Designing a minibinder for Abasic site processing protein

The starting design is an 87-residue minibinder with two helices, the first rich in acidic side chains. It has no reliably predicted placement on its target, Abasic site processing protein from Flavobacteriia. Every structure and outcome here is computed, with nothing measured in a lab.

Target sequence: MCFHFQQTKSIAEIQQRFQVVGEGNGGIFNGFQHPQTPVITNLSPQRLQNFSWGIIPHWSRDHKIRKYTLNAKLETINEKPSFRTAKRCLVLADGFFEWQWLDAKGKQKQKYLITNTAQEVFAFAGLWDEWVDQQSGELFYTYAIVTTEAQGIMREIHNTKLRMPFVLKPDEEKEWLQGGNVSPFTNFLAQPVQ

Starting design: DEDDDEEEEEYEELEERFDDFEDILMFIEEKLERLHNILMRLKRIYARLKAKKGGKKAIKIVEKMIKIVEAMMKVLTELFELILELI

Modelled complex:
């Protein structure tokens, strides 16, 4: 499960890496705050936009469902009502955070910053939807991060649930946006942090 | 950091409850959409009857049908909100 990630690289680095124009927020993002973070959608693949983390499916009556929709398990995205009609995006990051349990009860834990050994800025596979607040008429653009079974070092790091965010390989980012099936990047570097 | 970890553990527990009820929430929303379409049709029938000086009996029947559909929608909306409070 992914609940915290960062994007700390410059807008110029993002624009060059992904060949996009636009603005994107930088920082360390806590998904429980539903922050606006940089994405590239299947509908506007040359544009950098800010969407809010925690998908609100278009059918929902209110926004409260979004606290449960930070992540979408790849294995069930075609079944789950919150995700099965969502569209595809890239969620941009340069690292994400996970806790490793050092004992069976989790009394001692080690926080790690996980980075991509092949890329400074990378993309999570994402799902997005458009939701209209019926009271105000306001439009919300929201997303979820796709997750998959932990592989490589992530099996050691996320040792409780054995999950990891689905990080896209650069040569498969376009295929993801176009609805194709892709395999996750797995060669992470993990650095202990406080 | 300790608060972040507790929040993650709470989320995982809530996610399991959400998975249990997600299909029910979607089912309720589908029913509410169908009732809305029925309500809009009934409102159009009502307007037509009023405009043509339709019989008072027919107007009263359609008024009752509208109230019944609105009550059904209100009950389903409350159920939807209660499930969200539970999870």

Problem: I need a binder at least as good as the starting design. Does the D19T candidate clear that bar?

Solution: Yes, it is predicted to roughly match it. With either Asp19 or Thr19 in its first helix, the binder finds no convincing placement, so there are no contacts to compare. The starting design stays.

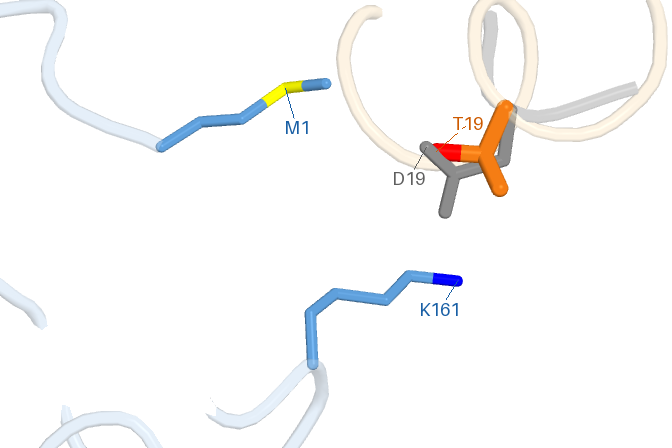
D19T near target Met1 and Lys161, with the old binder laid onto the new pose, the old side chain gray, the new one orange and target residues blue. Here and below, any dashes link polar atoms that lie close in one sampled model; a bond that most other predictions lack is treated as absent in the text.

Problem: Evaluate H36Y: better binder, worse binder, or equivalent?

Solution: A better binder, by prediction. The design now settles on the target, with its first-helix Tyr36 against the target's loop residues His58 and Trp59. The larger aromatic side chain plausibly gives their rings more surface to rest on. H36Y is carried forward.

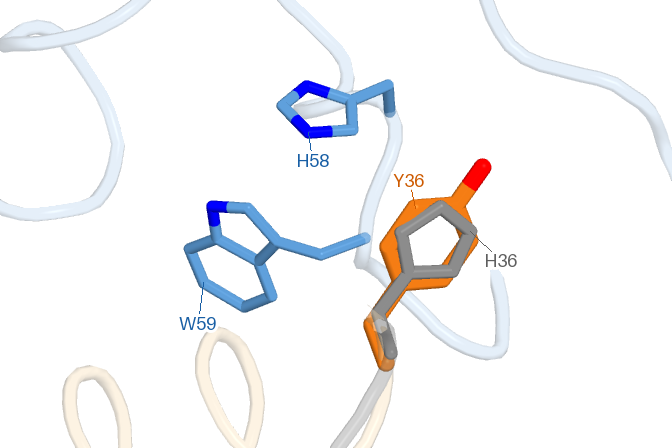
H36Y beside target His58 and Trp59, with the old binder laid onto the new pose.

Problem: How does E2L/F18Y rate as a change to binding?

Solution: Beneficial, the prediction suggests. Binder position 2, in a loop, makes no lasting contact as Glu or Leu. In the first helix, Tyr18 lies against target Tyr68 as Phe18 does, while binder Leu14 and Met26 lose touch with target Tyr68 and Glu79, respectively. These contacts do not explain the gain, and neither substitution can be credited alone. Both are kept.

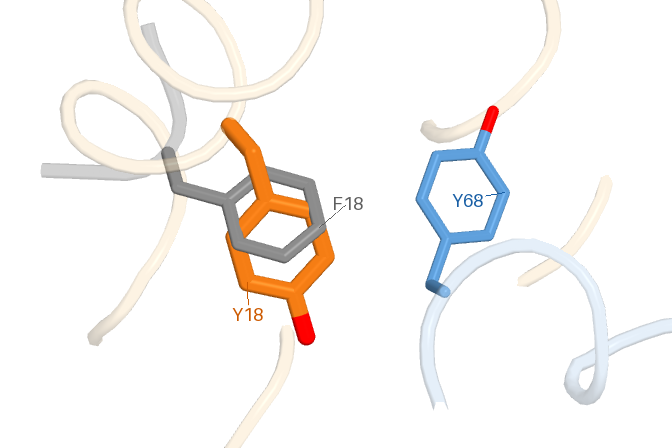
F18Y beside target Tyr68.

Problem: Could E29D weaken the interaction with the target?

Solution: Yes, it is predicted to weaken it greatly. Glu29, in the binder's first helix, rests against target Trp59 and Pro81 and hydrogen-bonds to Ser82. With Asp, the binder has no dependable placement. The charge is unchanged, so the shorter reach is the likely cause. Glu29 stays.

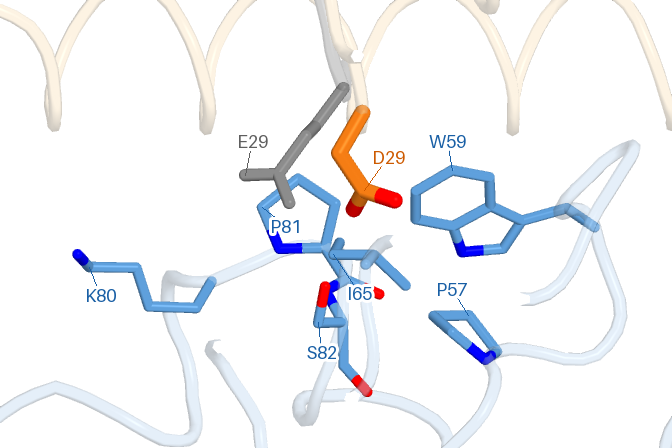
E29D laid onto the earlier pose, near target Trp59, Pro81 and Ser82.

Problem: Does D5E weaken or strengthen the association with the target?

Solution: Neither, as modelled. Near the start of the binder's first helix, Glu5 keeps Asp5's contact with target Trp99 and adds packing and a salt bridge with Lys109. Binder Leu14 also regains target Tyr68. The added contacts bring no clear benefit, and Asp5 stays.

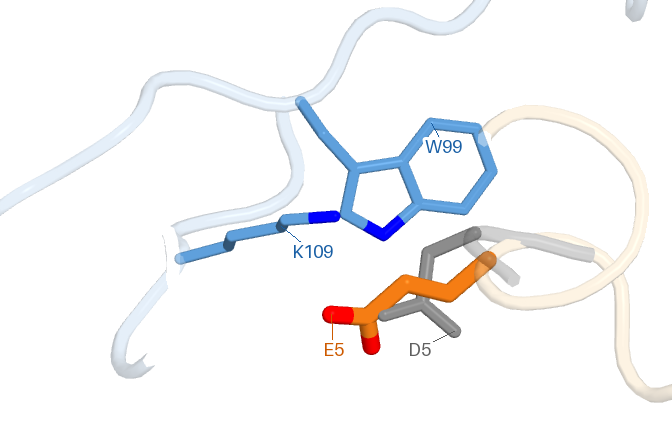
D5E beside target Trp99 and Lys109.

Problem: Is the D4G/E29Y candidate at least as good as the best design so far?

Solution: No, it is predicted to fall short. Binder Asp4 sits against target His4 and Trp99, whereas Gly4 only grazes them and Phe3. Binder Tyr29 keeps target Trp59 but loses Pro81 and the Ser82 hydrogen bond. The binder shifts and trades contacts: its Glu8 gains a hydrogen bond to target His158, for example, while its Glu9 loses a salt bridge to Lys109. Either substitution could be responsible, and neither is kept.

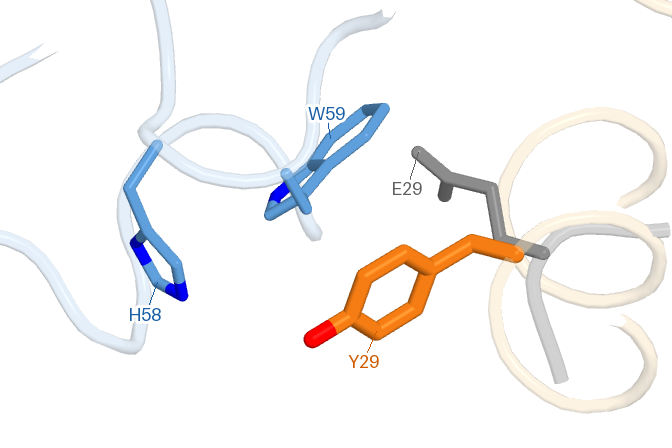
E29Y near target His58 and Trp59, with the old binder laid onto the new pose.

Problem: Evaluate Y36W: better binder, worse binder, or equivalent?

Solution: Equivalent, by prediction. Binder Trp36 covers target His58 and Trp59 as Tyr36 does, and binder Asp5 picks up contact with target Lys109. Tyrosine seems to supply enough aromatic surface already, and it stays.

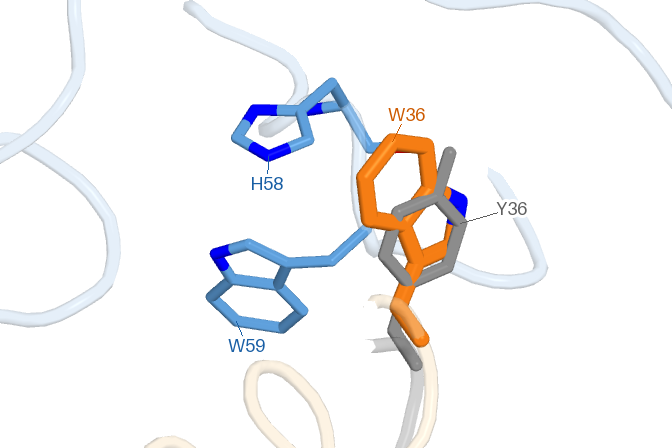
Y36W beside target His58 and Trp59.

Problem: How does E30D rate as a change to binding?

Solution: Most likely beneficial, as computed. In the binder's first helix, Asp30 keeps Glu30's salt bridge with target Arg84 but no longer touches Pro81. Binder Asp5 gains contact with target Lys109. A shorter side chain may hold the same charge pair with less flexibility to give up. E30D is carried forward.

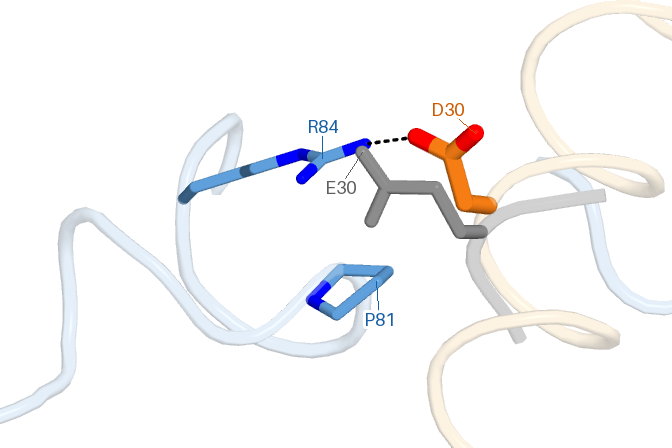
E30D beside target Pro81 and Arg84.

Problem: Could E22D weaken the interaction with the target?

Solution: Unlikely; predicted binding stays similar. Midway along the binder's first helix, Glu22 and Asp22 each form a salt bridge with target Lys80, whose flexible side chain may accommodate either length. Glu22 stays.

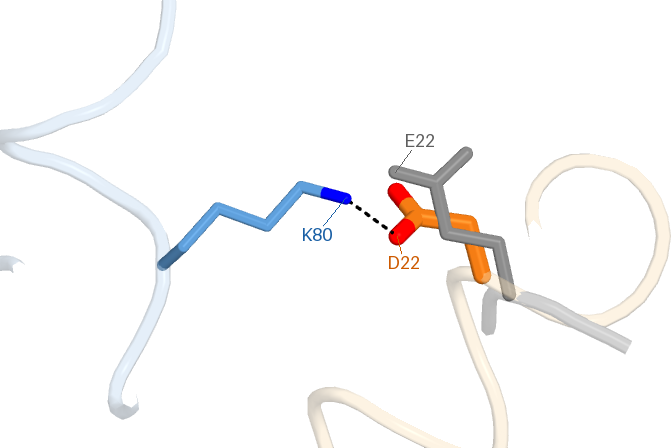
E22D beside target Lys80.

Problem: Does Y11M weaken or strengthen the association with the target?

Solution: It strengthens the modelled association. Met11, in the binder's first helix, meets the same target aromatics as Tyr11: Phe3, Phe32 and Tyr68. Flexible, nonpolar methionine may fit among them more easily than a rigid ring. A backbone hydrogen bond also appears between binder Asp5 and target Lys109. Y11M is kept.

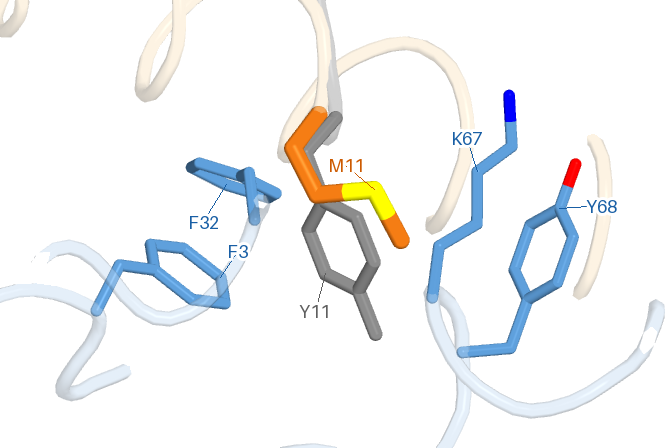
Y11M among target Phe3, Phe32, Lys67 and Tyr68.

Problem: I need a binder at least as good as the best design so far. Does L84F clear that bar?

Solution: No, it is predicted to fall far short. Leu84, in the binder's second helix, touches target Tyr68, and Phe84 keeps that contact while adding Ile65. The contacts do not explain the drop, though the ring may be too bulky here. Leu84 stays.

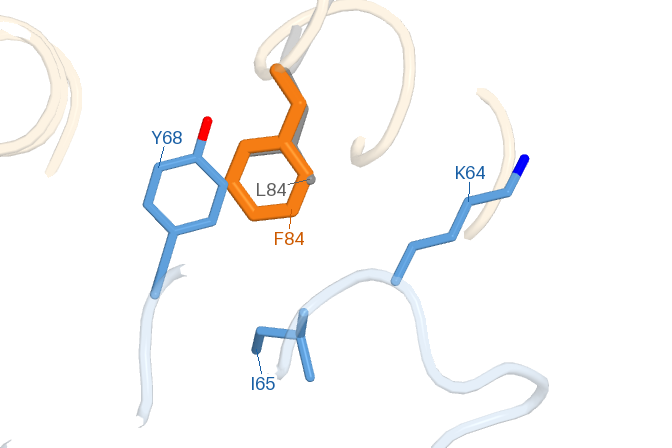
L84F near target Lys64, Ile65 and Tyr68.

Problem: Evaluate E33R: better binder, worse binder, or equivalent?

Solution: A far worse binder, by prediction. Glu33, in the binder's first helix, lies against target Trp59 and forms a salt bridge with Arg84. Arg33 holds no consistent contact, probably because it brings positive charge toward the target's arginine. The binder shifts, and among other changes its Asp4 and Met11 lose target His4 and Tyr68, respectively. Glu33 stays.

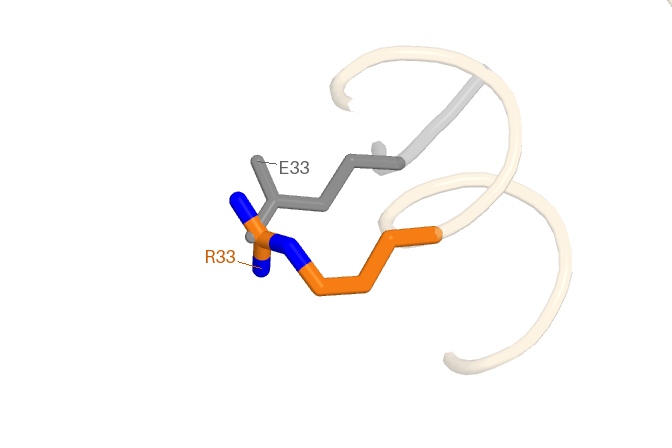
E33R with the old binder laid onto the new pose and no target residue close enough to draw.

Problem: How does E81N rate as a change to binding?

Solution: Beneficial, the prediction suggests. Glu81, in the binder's second helix, forms a salt bridge with target Lys64 but sits near the negatively charged Asp62. Neutral Asn81 still touches Lys64 and hydrogen-bonds to Asp62. Replacing repulsion with a hydrogen bond appears to outweigh the lost bridge. E81N is carried forward.

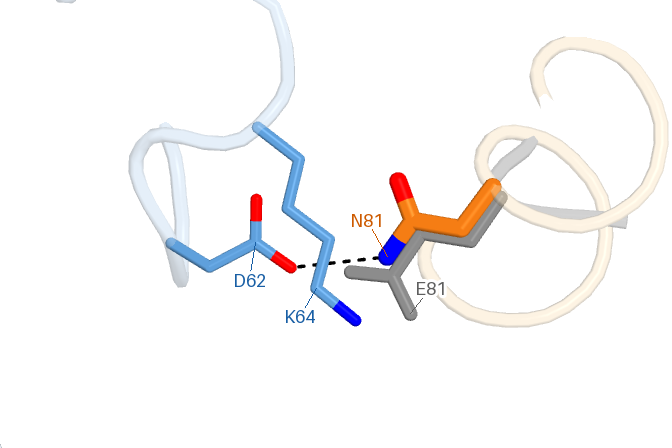
E81N beside target Asp62 and Lys64.

Problem: Could E33T weaken the interaction with the target?

Solution: Yes, a large loss is predicted. The binder no longer has a reliable placement. Short, uncharged threonine presumably cannot replace binder Glu33's contacts with target Trp59 and Arg84. Together with E33R, this suggests that avoiding positive charge is not enough here. Glu33 stays.

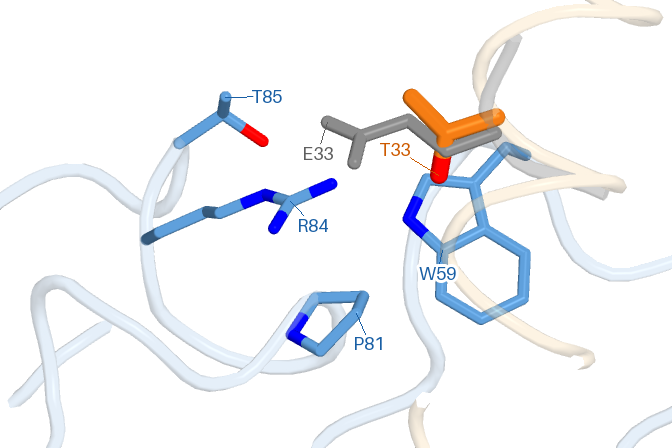
E33T laid onto the earlier pose, near target Trp59, Pro81, Arg84 and Thr85.

Problem: Does E9D weaken or strengthen the association with the target?

Solution: Neither, as modelled. Early in the binder's first helix, Asp9 keeps Glu9's salt bridge with target Lys109 but loses contact with Trp101, which therefore seems dispensable. The best design so far is unchanged.

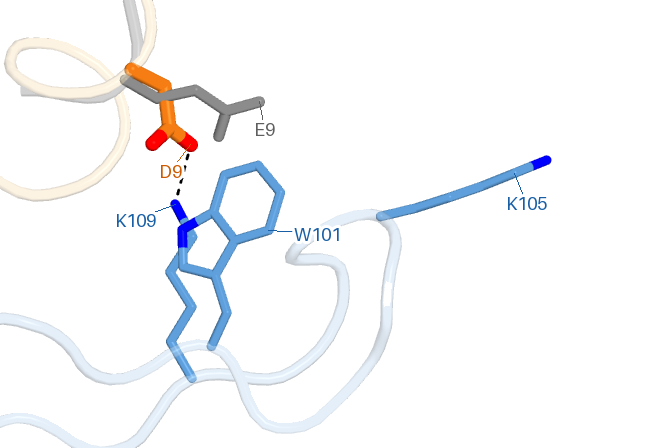
E9D near target Trp101, Lys105 and Lys109.

Problem: Is the E22D/E29F candidate at least as good as the best design so far?

Solution: No, its predicted binding is far weaker. Binder Asp22 keeps the bridge to target Lys80. Binder Phe29 retains target Trp59 and Pro81 and adds Ile65, but loses the Ser82 hydrogen bond. Other contacts rearrange, with binder Met11 losing target Tyr68. Since E22D alone changes little in an earlier design, E29F is the likelier cause. Neither is kept.

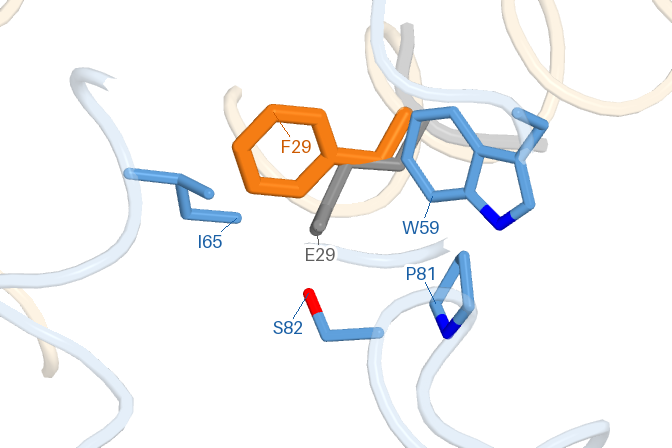
E29F among target Trp59, Ile65, Pro81 and Ser82.

Problem: Evaluate E9D/E29F: better binder, worse binder, or equivalent?

Solution: A much worse binder, by prediction. No trustworthy placement remains, so the contacts of binder Glu9 and Glu29 have no counterparts to inspect. E9D alone is tolerated in this same design, which again points to E29F, though the two may interact. Neither is kept.

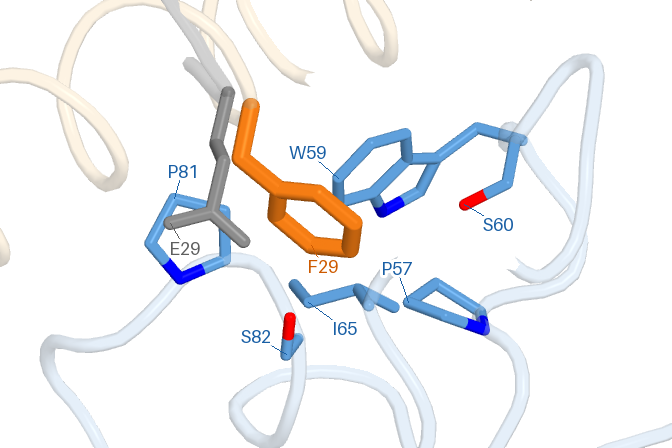
E29F laid onto the earlier pose, near target Trp59, Ile65, Pro81 and Ser82.

Problem: How does E70D/F80A rate as a change to binding?

Solution: Very harmful, as computed. In the binder's second helix, Asp70 forms a salt bridge with target Arg61, which Glu70 only brushes, while Ala80 gives up Phe80's contact with target Ile65. Among other changes, binder Glu29 loses its hydrogen bond to target Ser82, and binder Arg34 comes near the like-charged target Arg84. Removing the large nonpolar ring is a plausible cause, but neither substitution is tested alone. Both are dropped.

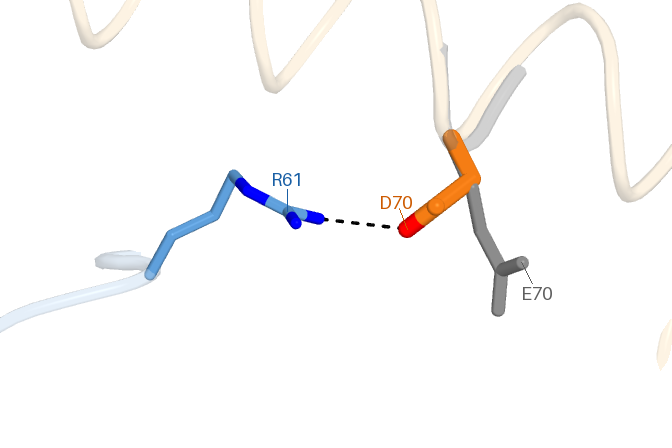
E70D beside target Arg61.

The best design overall carries E2L/Y11M/F18Y/E30D/H36Y/E81N. It is predicted to bind far better than the starting design, with a confidently modelled interface.

Final design: DLDDDEEEEEMEELEERYDDFEDILMFIEDKLERLYNILMRLKRIYARLKAKKGGKKAIKIVEKMIKIVEAMMKVLTELFNLILELI

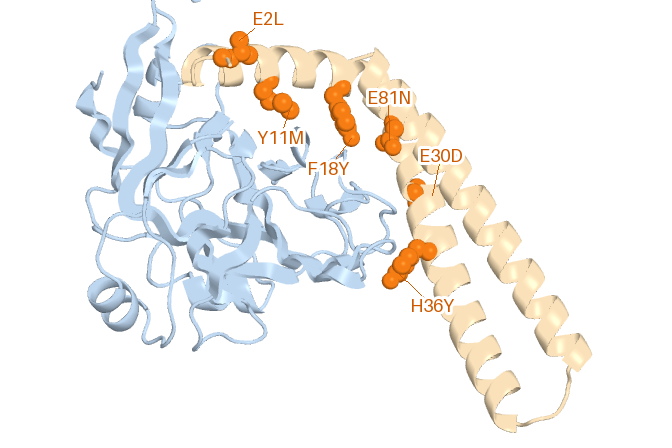
The whole final complex, with the target pale blue, the binder pale orange and side chains that differ from the start as orange spheres.

For this target, the predictions favor a long acidic helix facing its basic residues. Binder Asp5 and Glu9 pair with target Lys109, Glu16 with Lys161, Asp19 with Lys73, Glu22 with Lys80, and Asp30 and Glu33 with Arg84. Either acid serves at binder positions 5, 9 and 22, while Asp is preferred at 30. Glu is favored over every alternative tried at 29 and 33, where it combines packing against target Trp59 with a polar contact.

The predictions also favor Tyr or Trp at binder position 36, against target His58 and Trp59, and Met at 11, among the target's aromatic rings. On the binder's second helix they favor neutral Asn81 beside target Asp62, Leu84 against target Tyr68, and probably a large nonpolar residue at 80. They argue against shortening binder Glu29 or making it aromatic, removing or reversing the charge at 33, and enlarging Leu84 to Phe, even where such a change adds a contact.